The target was the sporulation initiation factor Spo0A C-terminal domain-containing protein from Eubacteriales.

Target sequence: MSYECDYDTRIESIVANQLISIGVPPHLKGFIYLRDAIILMAHNHELFANATTRLYHVIAHHYAINASMVERSMRNAIRITFERSPSPVKAELFSTLLDPGRDRPTNAMFIATVAQQARYGL

Starting minibinder: MSKNSSPEEKIAYYKYQFEKVIKKALSPNSKNDSKPFTKIDVELLGFLFLRKLKSSGASSSLISKFRRLVREIAEEVDSSQ

The two are predicted to dock like this:
Amino acid sequence: MSYECDYDTRIESIVANQLISIGVPPHLKGFIYLRDAIILMAHNHELFANATTRLYHVIAHHYAINASMVERSMRNAIRITFERSPSPVKAELFSTLLDPGRDRPTNAMFIATVAQQARYGL
Amino acid sequence: MSKNSSPEEKIAYYKYQFEKVIKKALSPNSKNDSKPFTKIDVELLGFLFLRKLKSSGASSSLISKFRRLVREIAEEVDSSQ
């Protein structure tokens, strides 16, 4: 198994492929922000309990935008993804996690679910 | 940054960009709306720049140098709070 450098590269590839497989449109700003948030959480699992607001803050500074734009862009990307036809990957990852009355995950649930999958799928 | 930048030019570019963002994030904000950047925020921001450096083909040696820079700045922020 490769060391920390190789681990970072592998997780990044896994996350990008998972977002595409879930059906997140890669041209959306929210794709980029979700990818970054998931990568951060996957590498820093112990630091991220209830960390979604911190993720918005850090990503916003990285891209020179405000945190509400980061949050909204992620929410829009998730909305578009979950308004589309079901995919086997969406169902596998989220079908048991969504409350019966909800048709899509929150940003926090989406980020945590994909990050856990990326880390444990190594 | 140039498409044919050397590894040293790439690390200098990302080092400059990281320090610029950190300086802005740590300076007193005239609006006072921003949450203060902590050691953890510096470390996470540095991680995002490490991702860009890796995707640009930087060697493990350059990645390690940049990671040490991030750690040094994060510790400096921590001790000033």

All structures and outcomes were computed rather than measured, with each change judged from a model's prediction of the interface.

The first variant changed binder phenylalanine 49 to leucine, arginine 51 to tyrosine and arginine 67 to glutamine. Phe49 had rested against target His62, while Arg51 formed salt bridges with target Glu12 and Asp36, and Arg67 with target Asp8. This variant was far less likely to bind, by the model, and the starting design remained the baseline. No reliable pose emerged, possibly because positive charges facing an acidic surface had been removed.

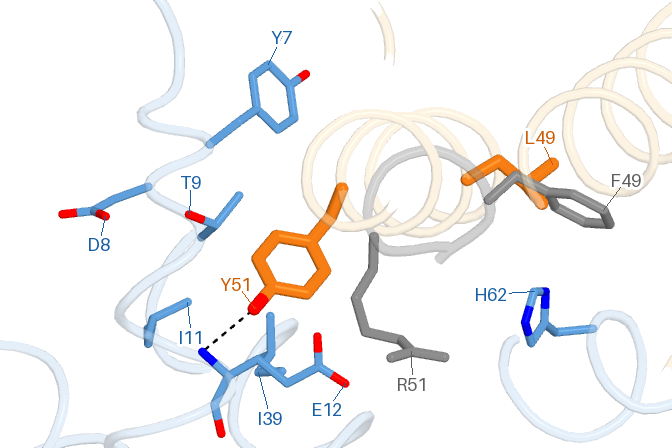
Arginine 51 to tyrosine and phenylalanine 49 to leucine near target Glu12 and His62, with old side chains gray, new ones orange and target residues blue. The close-ups each come from a single predicted structure, whose polar contacts are dashed; the discussion ignores those that don't recur across predictions.

The next variant changed binder aspartate 41 to glutamate, phenylalanine 47 to methionine and lysine 52 to alanine. On the target, Asp41 had paired with Arg54, Phe47 had touched Asp8, Ile39, Leu40 and His43, and Lys52 had met His62. The combination was predicted to be harmful. Glu41 kept the salt bridge, but Met47 reached only target Leu40 and His43, Ala52 hardly reached His62, and binder Ile40 and Leu44 left target Arg54. No single change could be blamed.

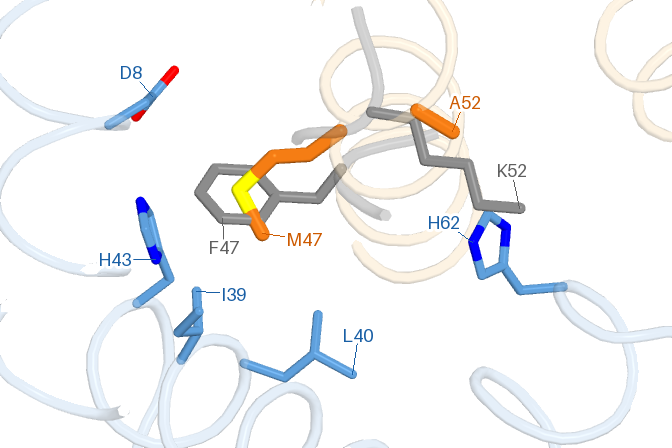
Phenylalanine 47 to methionine and lysine 52 to alanine, with target Leu40, His43 and His62.

Binder phenylalanine 37 to methionine, leucine 44 to glutamate and phenylalanine 49 to glycine came next. Phe37 had lain against target His57 and His61, Leu44 among target Leu40, Asn44, Phe48, Arg54 and Val58, and Phe49 against target His62. The model rated binding less likely. Met37 kept only His61, and Gly49 nearly lost His62. Glu44 hydrogen-bonded to target His43 and Asn44, but placing a charge in a largely nonpolar site may have been costly.

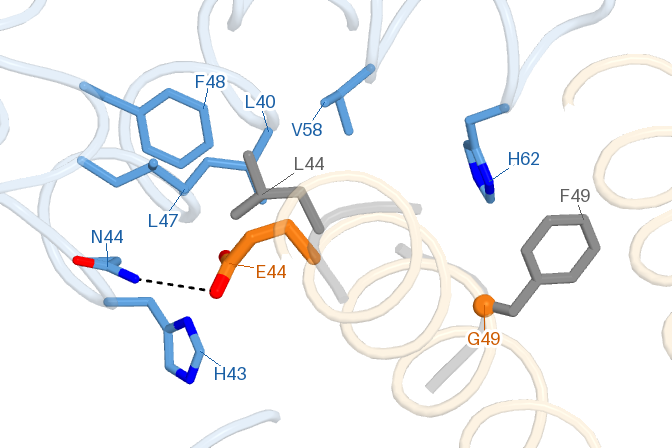
Leucine 44 to glutamate and phenylalanine 49 to glycine, with target His43, Asn44, Phe48 and His62.

Isoleucine 40 to leucine altered a residue of the binder's second helix that leaned on target Arg54. The change was predicted to be helpful, and this variant became the baseline. Leucine kept that contact, while binder Phe47 shifted from target Asp8 to Tyr7 and binder Lys54 left target Cys5. The contacts did not clearly explain the gain, although leucine generally suits helices better than β-branched isoleucine.

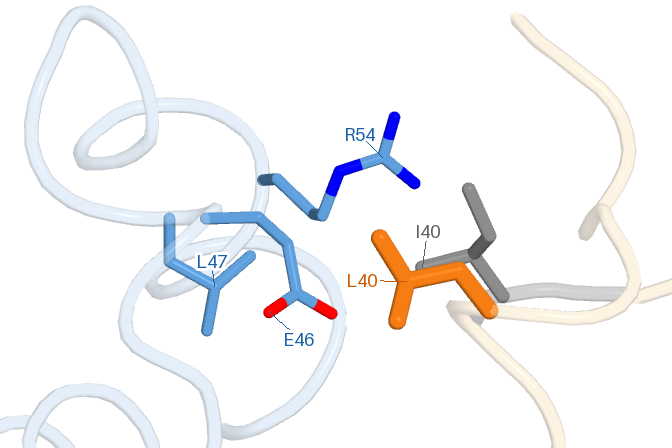
Isoleucine 40 to leucine beside target Glu46, Leu47 and Arg54.

On this baseline, binder leucine 44 was changed to glutamine, phenylalanine 47 to tyrosine and phenylalanine 49 to leucine. Leu44 had sat among target Leu40, Asn44, Leu47, Arg54 and Val58, Phe47 against target Tyr7, Ile39, Leu40 and His43, and Phe49 against target His62. Predicted binding became far less likely. The model could not place the binder with confidence, perhaps because polar groups had entered a hydrophobic patch.

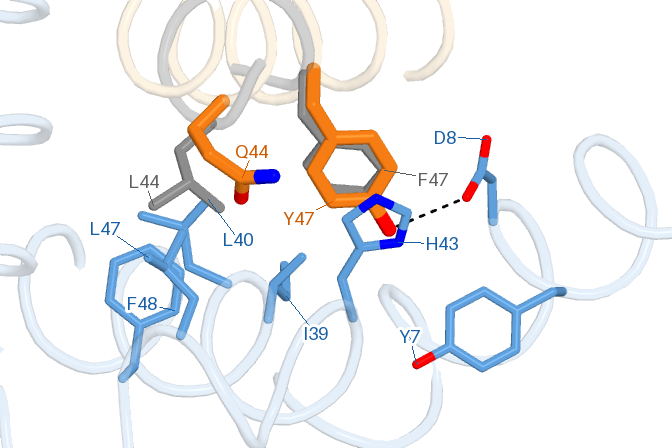
Leucine 44 to glutamine and phenylalanine 47 to tyrosine, with target Ile39, Leu40, His43 and Leu47.

Another variant combined binder asparagine 32 to lysine, aspartate 41 to glutamate and lysine 54 to tryptophan. Asn32, in a loop, had no lasting target contact, Asp41 paired with target Arg54, and Lys54 touched target Asp8. Together the changes were predicted to be harmful. Lys32 stayed free, and Trp54 met target Tyr7 and Thr9. Target Arg54 lost both its salt bridge and its hydrogen bond from binder Thr38, suggesting that the longer glutamate fitted this polar cluster less well.

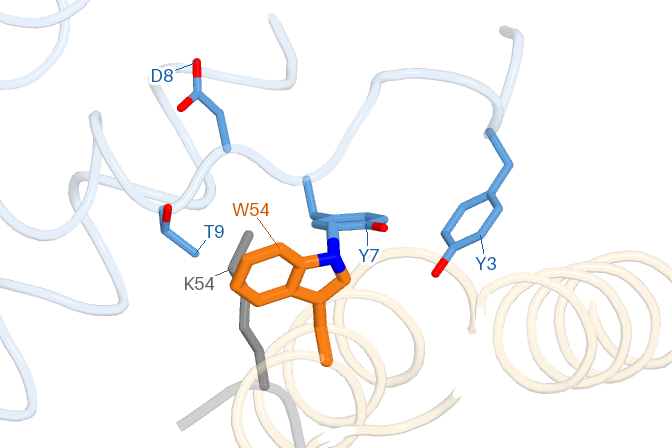
Lysine 54 to tryptophan near target Tyr7, Asp8 and Thr9.

Binder leucine 44 to methionine, phenylalanine 49 to leucine and arginine 51 to serine were then tested together. The original residues had contacted the target's Leu40–Val58 patch, His62, and the acidic Glu12 and Asp36, respectively. By the model, this variant was much less likely to bind. Its pose was unresolved. Serine could not replace the salt bridges, though the other changes may also have contributed.

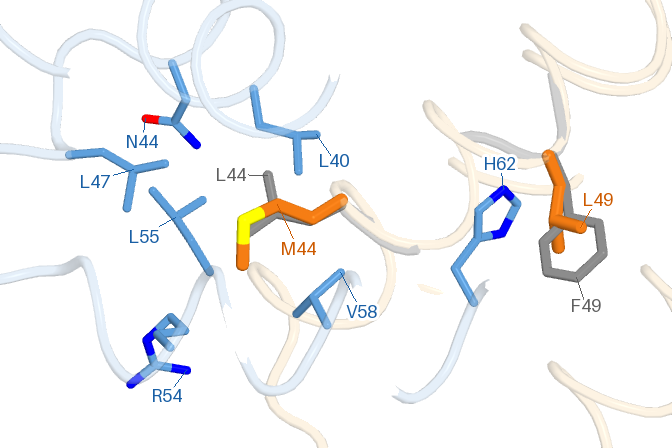
Leucine 44 to methionine and phenylalanine 49 to leucine, with target Leu40, Val58 and His62.

Binder arginine 51 to tyrosine was next made alone, replacing the partner of target Glu12 and Asp36. The prediction was that it was harmful. Tyr51 lay against target Glu12 and Ile39 but formed no salt bridges. Charge pairing therefore appeared to be worth more than aromatic contact here, even with the like-charged target Arg35 nearby.

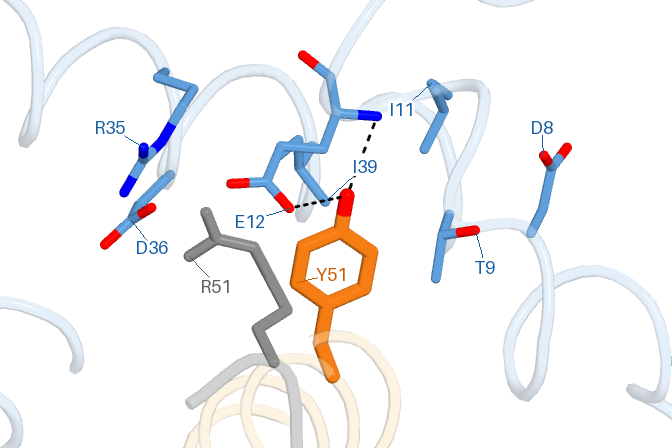
Arginine 51 to tyrosine among target Glu12, Arg35, Asp36 and Ile39.

The following variant changed binder leucine 44 to tyrosine, arginine 51 to lysine and lysine 54 to isoleucine. Leu44 had occupied the patch around target Leu40 and Val58, Arg51 had bridged target Glu12 and Asp36, and Lys54 had touched target Asp8. The set was predicted to be very harmful. No dependable complex was obtained. Tyrosine may have been too bulky for the patch, and lysine may not have reproduced arginine's bridging geometry.

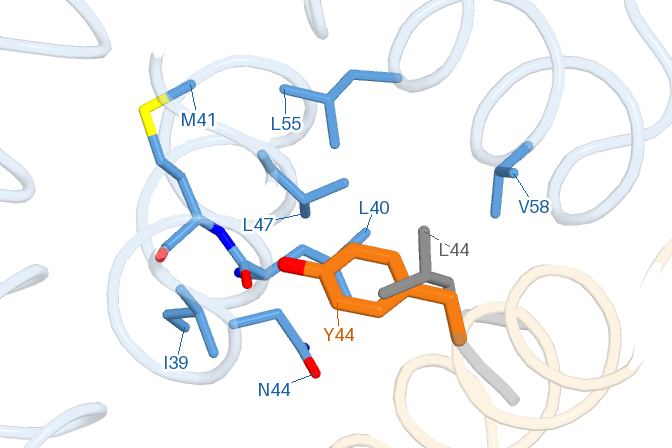
Leucine 44 to tyrosine, laid onto the baseline's pose, with target Leu40, Asn44, Leu47 and Val58.

Binder valine 21 to alanine, lysine 31 to asparagine and lysine 54 to arginine followed. Val21, in the first helix, had touched target His61, Lys31 had no steady partner, and Lys54 lay against target Asp8. The model found this variant far more likely to bind, and all three changes entered the baseline. Ala21 only grazed His61, Asn31 remained free, and Arg54 only brushed target Cys5 and Asp8. Binder Leu45 gained contact with His61, perhaps using room left by valine, but the contacts did not explain so large a gain or single out one change.

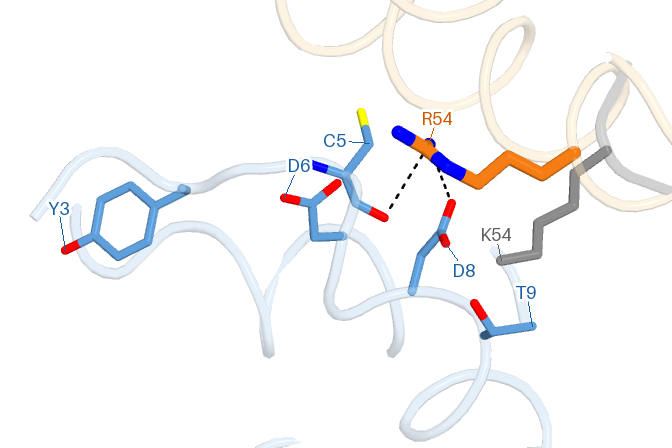
Lysine 54 to arginine near target Cys5, Asp6 and Asp8.

Alanine 25 to glycine removed a methyl group in the binder's first helix that had rested on target His61. This was predicted to be harmful. Gly25 scarcely reached His61, binder Leu45 lost it too, and binder Phe37 left target Val58. The methyl probably supported the surrounding packing, and glycine may also have loosened the helix.

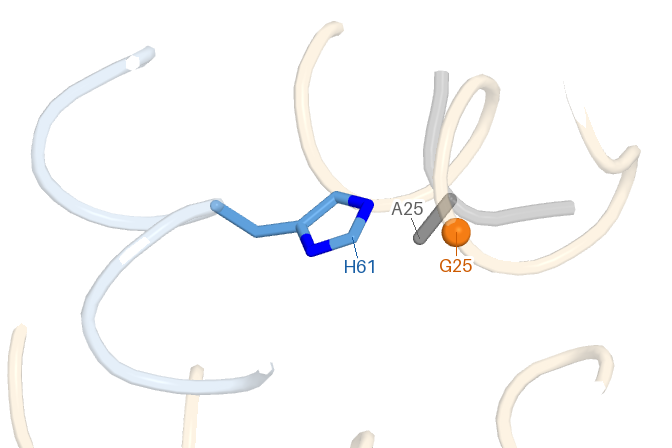
Alanine 25 to glycine beside target His61.

The next variant changed binder leucine 40 to phenylalanine, aspartate 41 to histidine and phenylalanine 49 to lysine. Leu40 and Asp41 had both engaged target Arg54, the latter through a salt bridge, and Phe49 had touched target His62. Binding was much less likely, according to the model. The binder's placement was uncertain, and the lost negative charge, added bulk or lost aromatic contact could each have contributed.

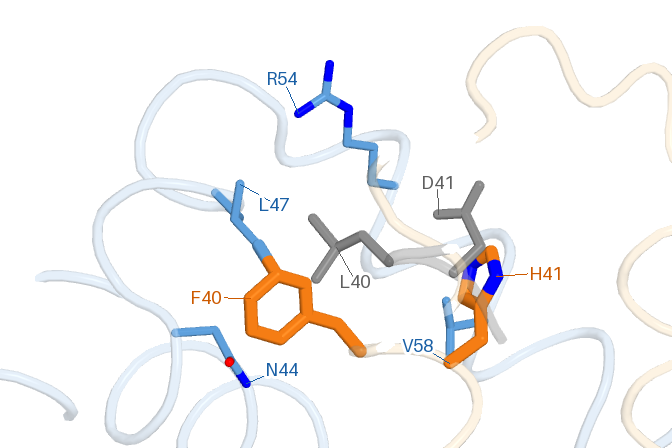
Leucine 40 to phenylalanine and aspartate 41 to histidine, with target Leu47, Arg54 and Val58.

Phenylalanine 37 to methionine, made alone, replaced a binder loop residue that lay against target Val58 and His61. The variant was less likely to bind in the prediction. Met37 lost Val58 and made only marginal contact with His61, suggesting that a broad, rigid ring covered this surface better than a flexible chain.

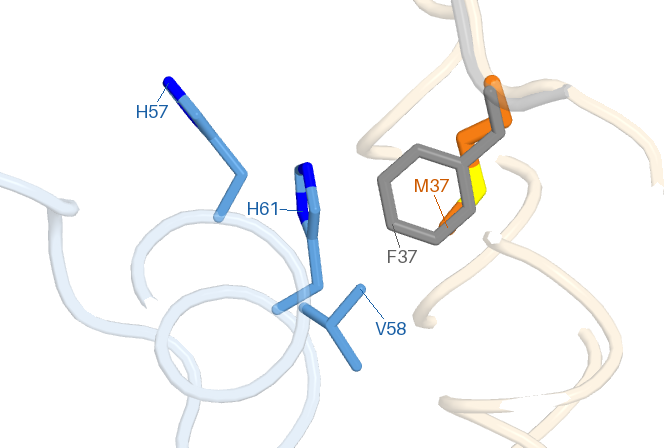
Phenylalanine 37 to methionine near target His57, Val58 and His61.

Binder alanine 25 to glycine was then combined with asparagine 29 to glutamate and phenylalanine 47 to methionine. Ala25 had touched target His61, Asn29 had no stable contact, and Phe47 had met target Ile39, Leu40 and His43. The model predicted a harmful effect. Glu29 stayed free, Met47 lost Ile39, and binder Lys24 reached His61. The losses at binder Phe37 and Leu45 matched those with Gly25 alone, making glycine a plausible cause.

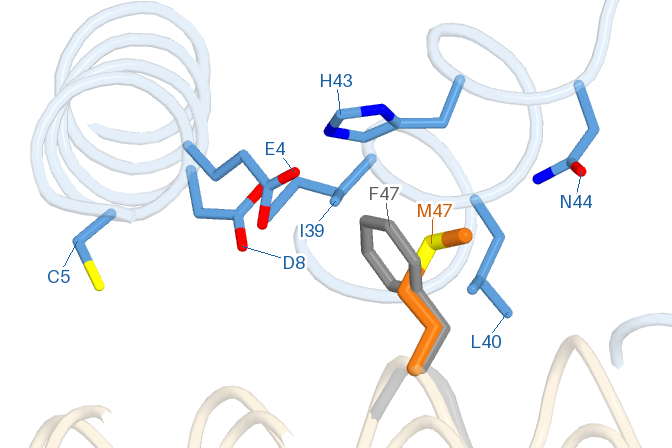
Phenylalanine 47 to methionine, as part of the combined variant, with target Ile39, Leu40 and His43.

Binder phenylalanine 47 to methionine was also tested by itself, at the same site against target Ile39, Leu40 and His43. It was predicted to be harmless, though it was not carried forward. Met47 retained Leu40 and His43, so a nonpolar chain apparently sufficed. Binder Leu45 lost target His61 and binder Arg51 lost its salt bridge to target Glu12, without evident cost.

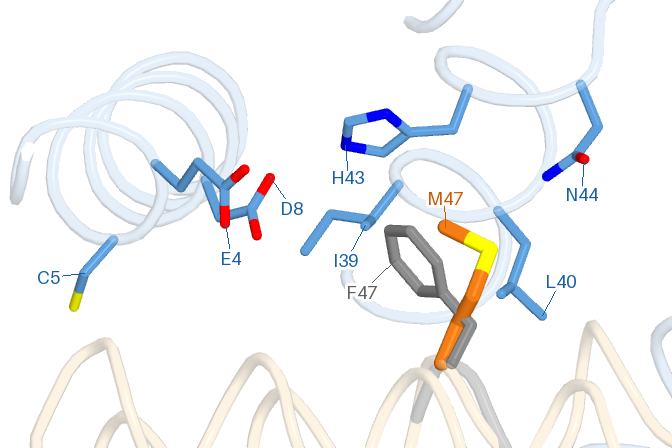
Phenylalanine 47 to methionine alone, with target Ile39, Leu40 and His43.

Aspartate 33 to asparagine neutralized a binder loop residue with no persistent target contact. The predicted likelihood of binding was essentially unchanged, and the baseline was kept. Asn33 also stayed clear of the target, which probably explained why the charge mattered little.

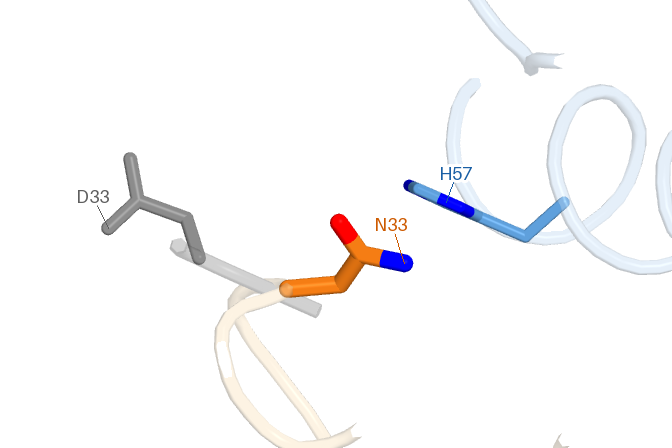
Aspartate 33 to asparagine, with target His57.

Binder arginine 54 to aspartate reversed the charge of a residue that lightly brushed target Cys5 and Asp8. The model judged the change harmful. Asp54 made only faint contact with target Thr9. Repulsion from the acidic stretch around target Asp6 and Asp8 was a likely reason, since little direct contact had been lost.

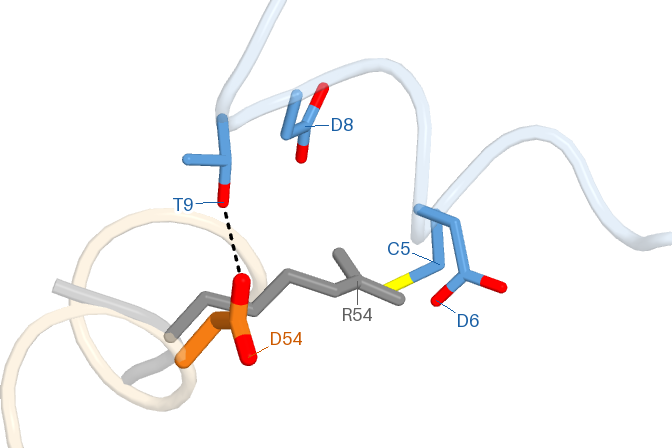
Arginine 54 to aspartate near target Cys5, Asp6, Asp8 and Thr9.

The best design therefore carried binder valine 21 to alanine, lysine 31 to asparagine, isoleucine 40 to leucine and lysine 54 to arginine. It had a confidently modelled interface and was predicted to be far more likely to bind than the starting design.

Final minibinder: MSKNSSPEEKIAYYKYQFEKAIKKALSPNSNNDSKPFTKLDVELLGFLFLRKLRSSGASSSLISKFRRLVREIAEEVDSSQ

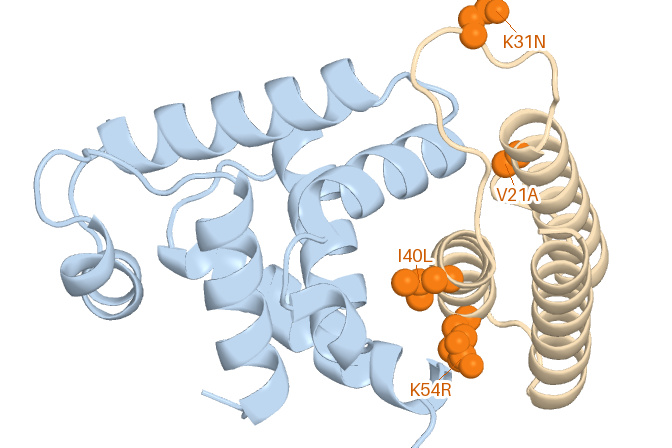
The final complex, with the target pale blue, the binder pale orange and side chains that differ from the start as orange spheres.

Overall, the predictions favored a helix with a nonpolar face flanked by complementary charges. Binder Leu44, Leu45 and Leu48 covered the target surface around Leu40, Val58 and His62, with Phe49 also against His62. Position 47 accepted phenylalanine or methionine. Near target His61, the model preferred an aromatic ring at binder position 37 and alanine over glycine at 25. On one flank, target Arg54 was engaged by binder Asp41, Thr38 and Leu40, with leucine favored over isoleucine. On the other, target Glu12 and Asp36 favored arginine at binder position 51, and the acidic stretch around target Asp8 favored arginine over aspartate at 54.

The changes to avoid, by these predictions, were tyrosine at binder position 51, a negative charge at 54, glycine at 25 and methionine at 37. Every variant that replaced binder Asp41, Leu44 or Phe49 was also disfavored, although those changes were never tested alone.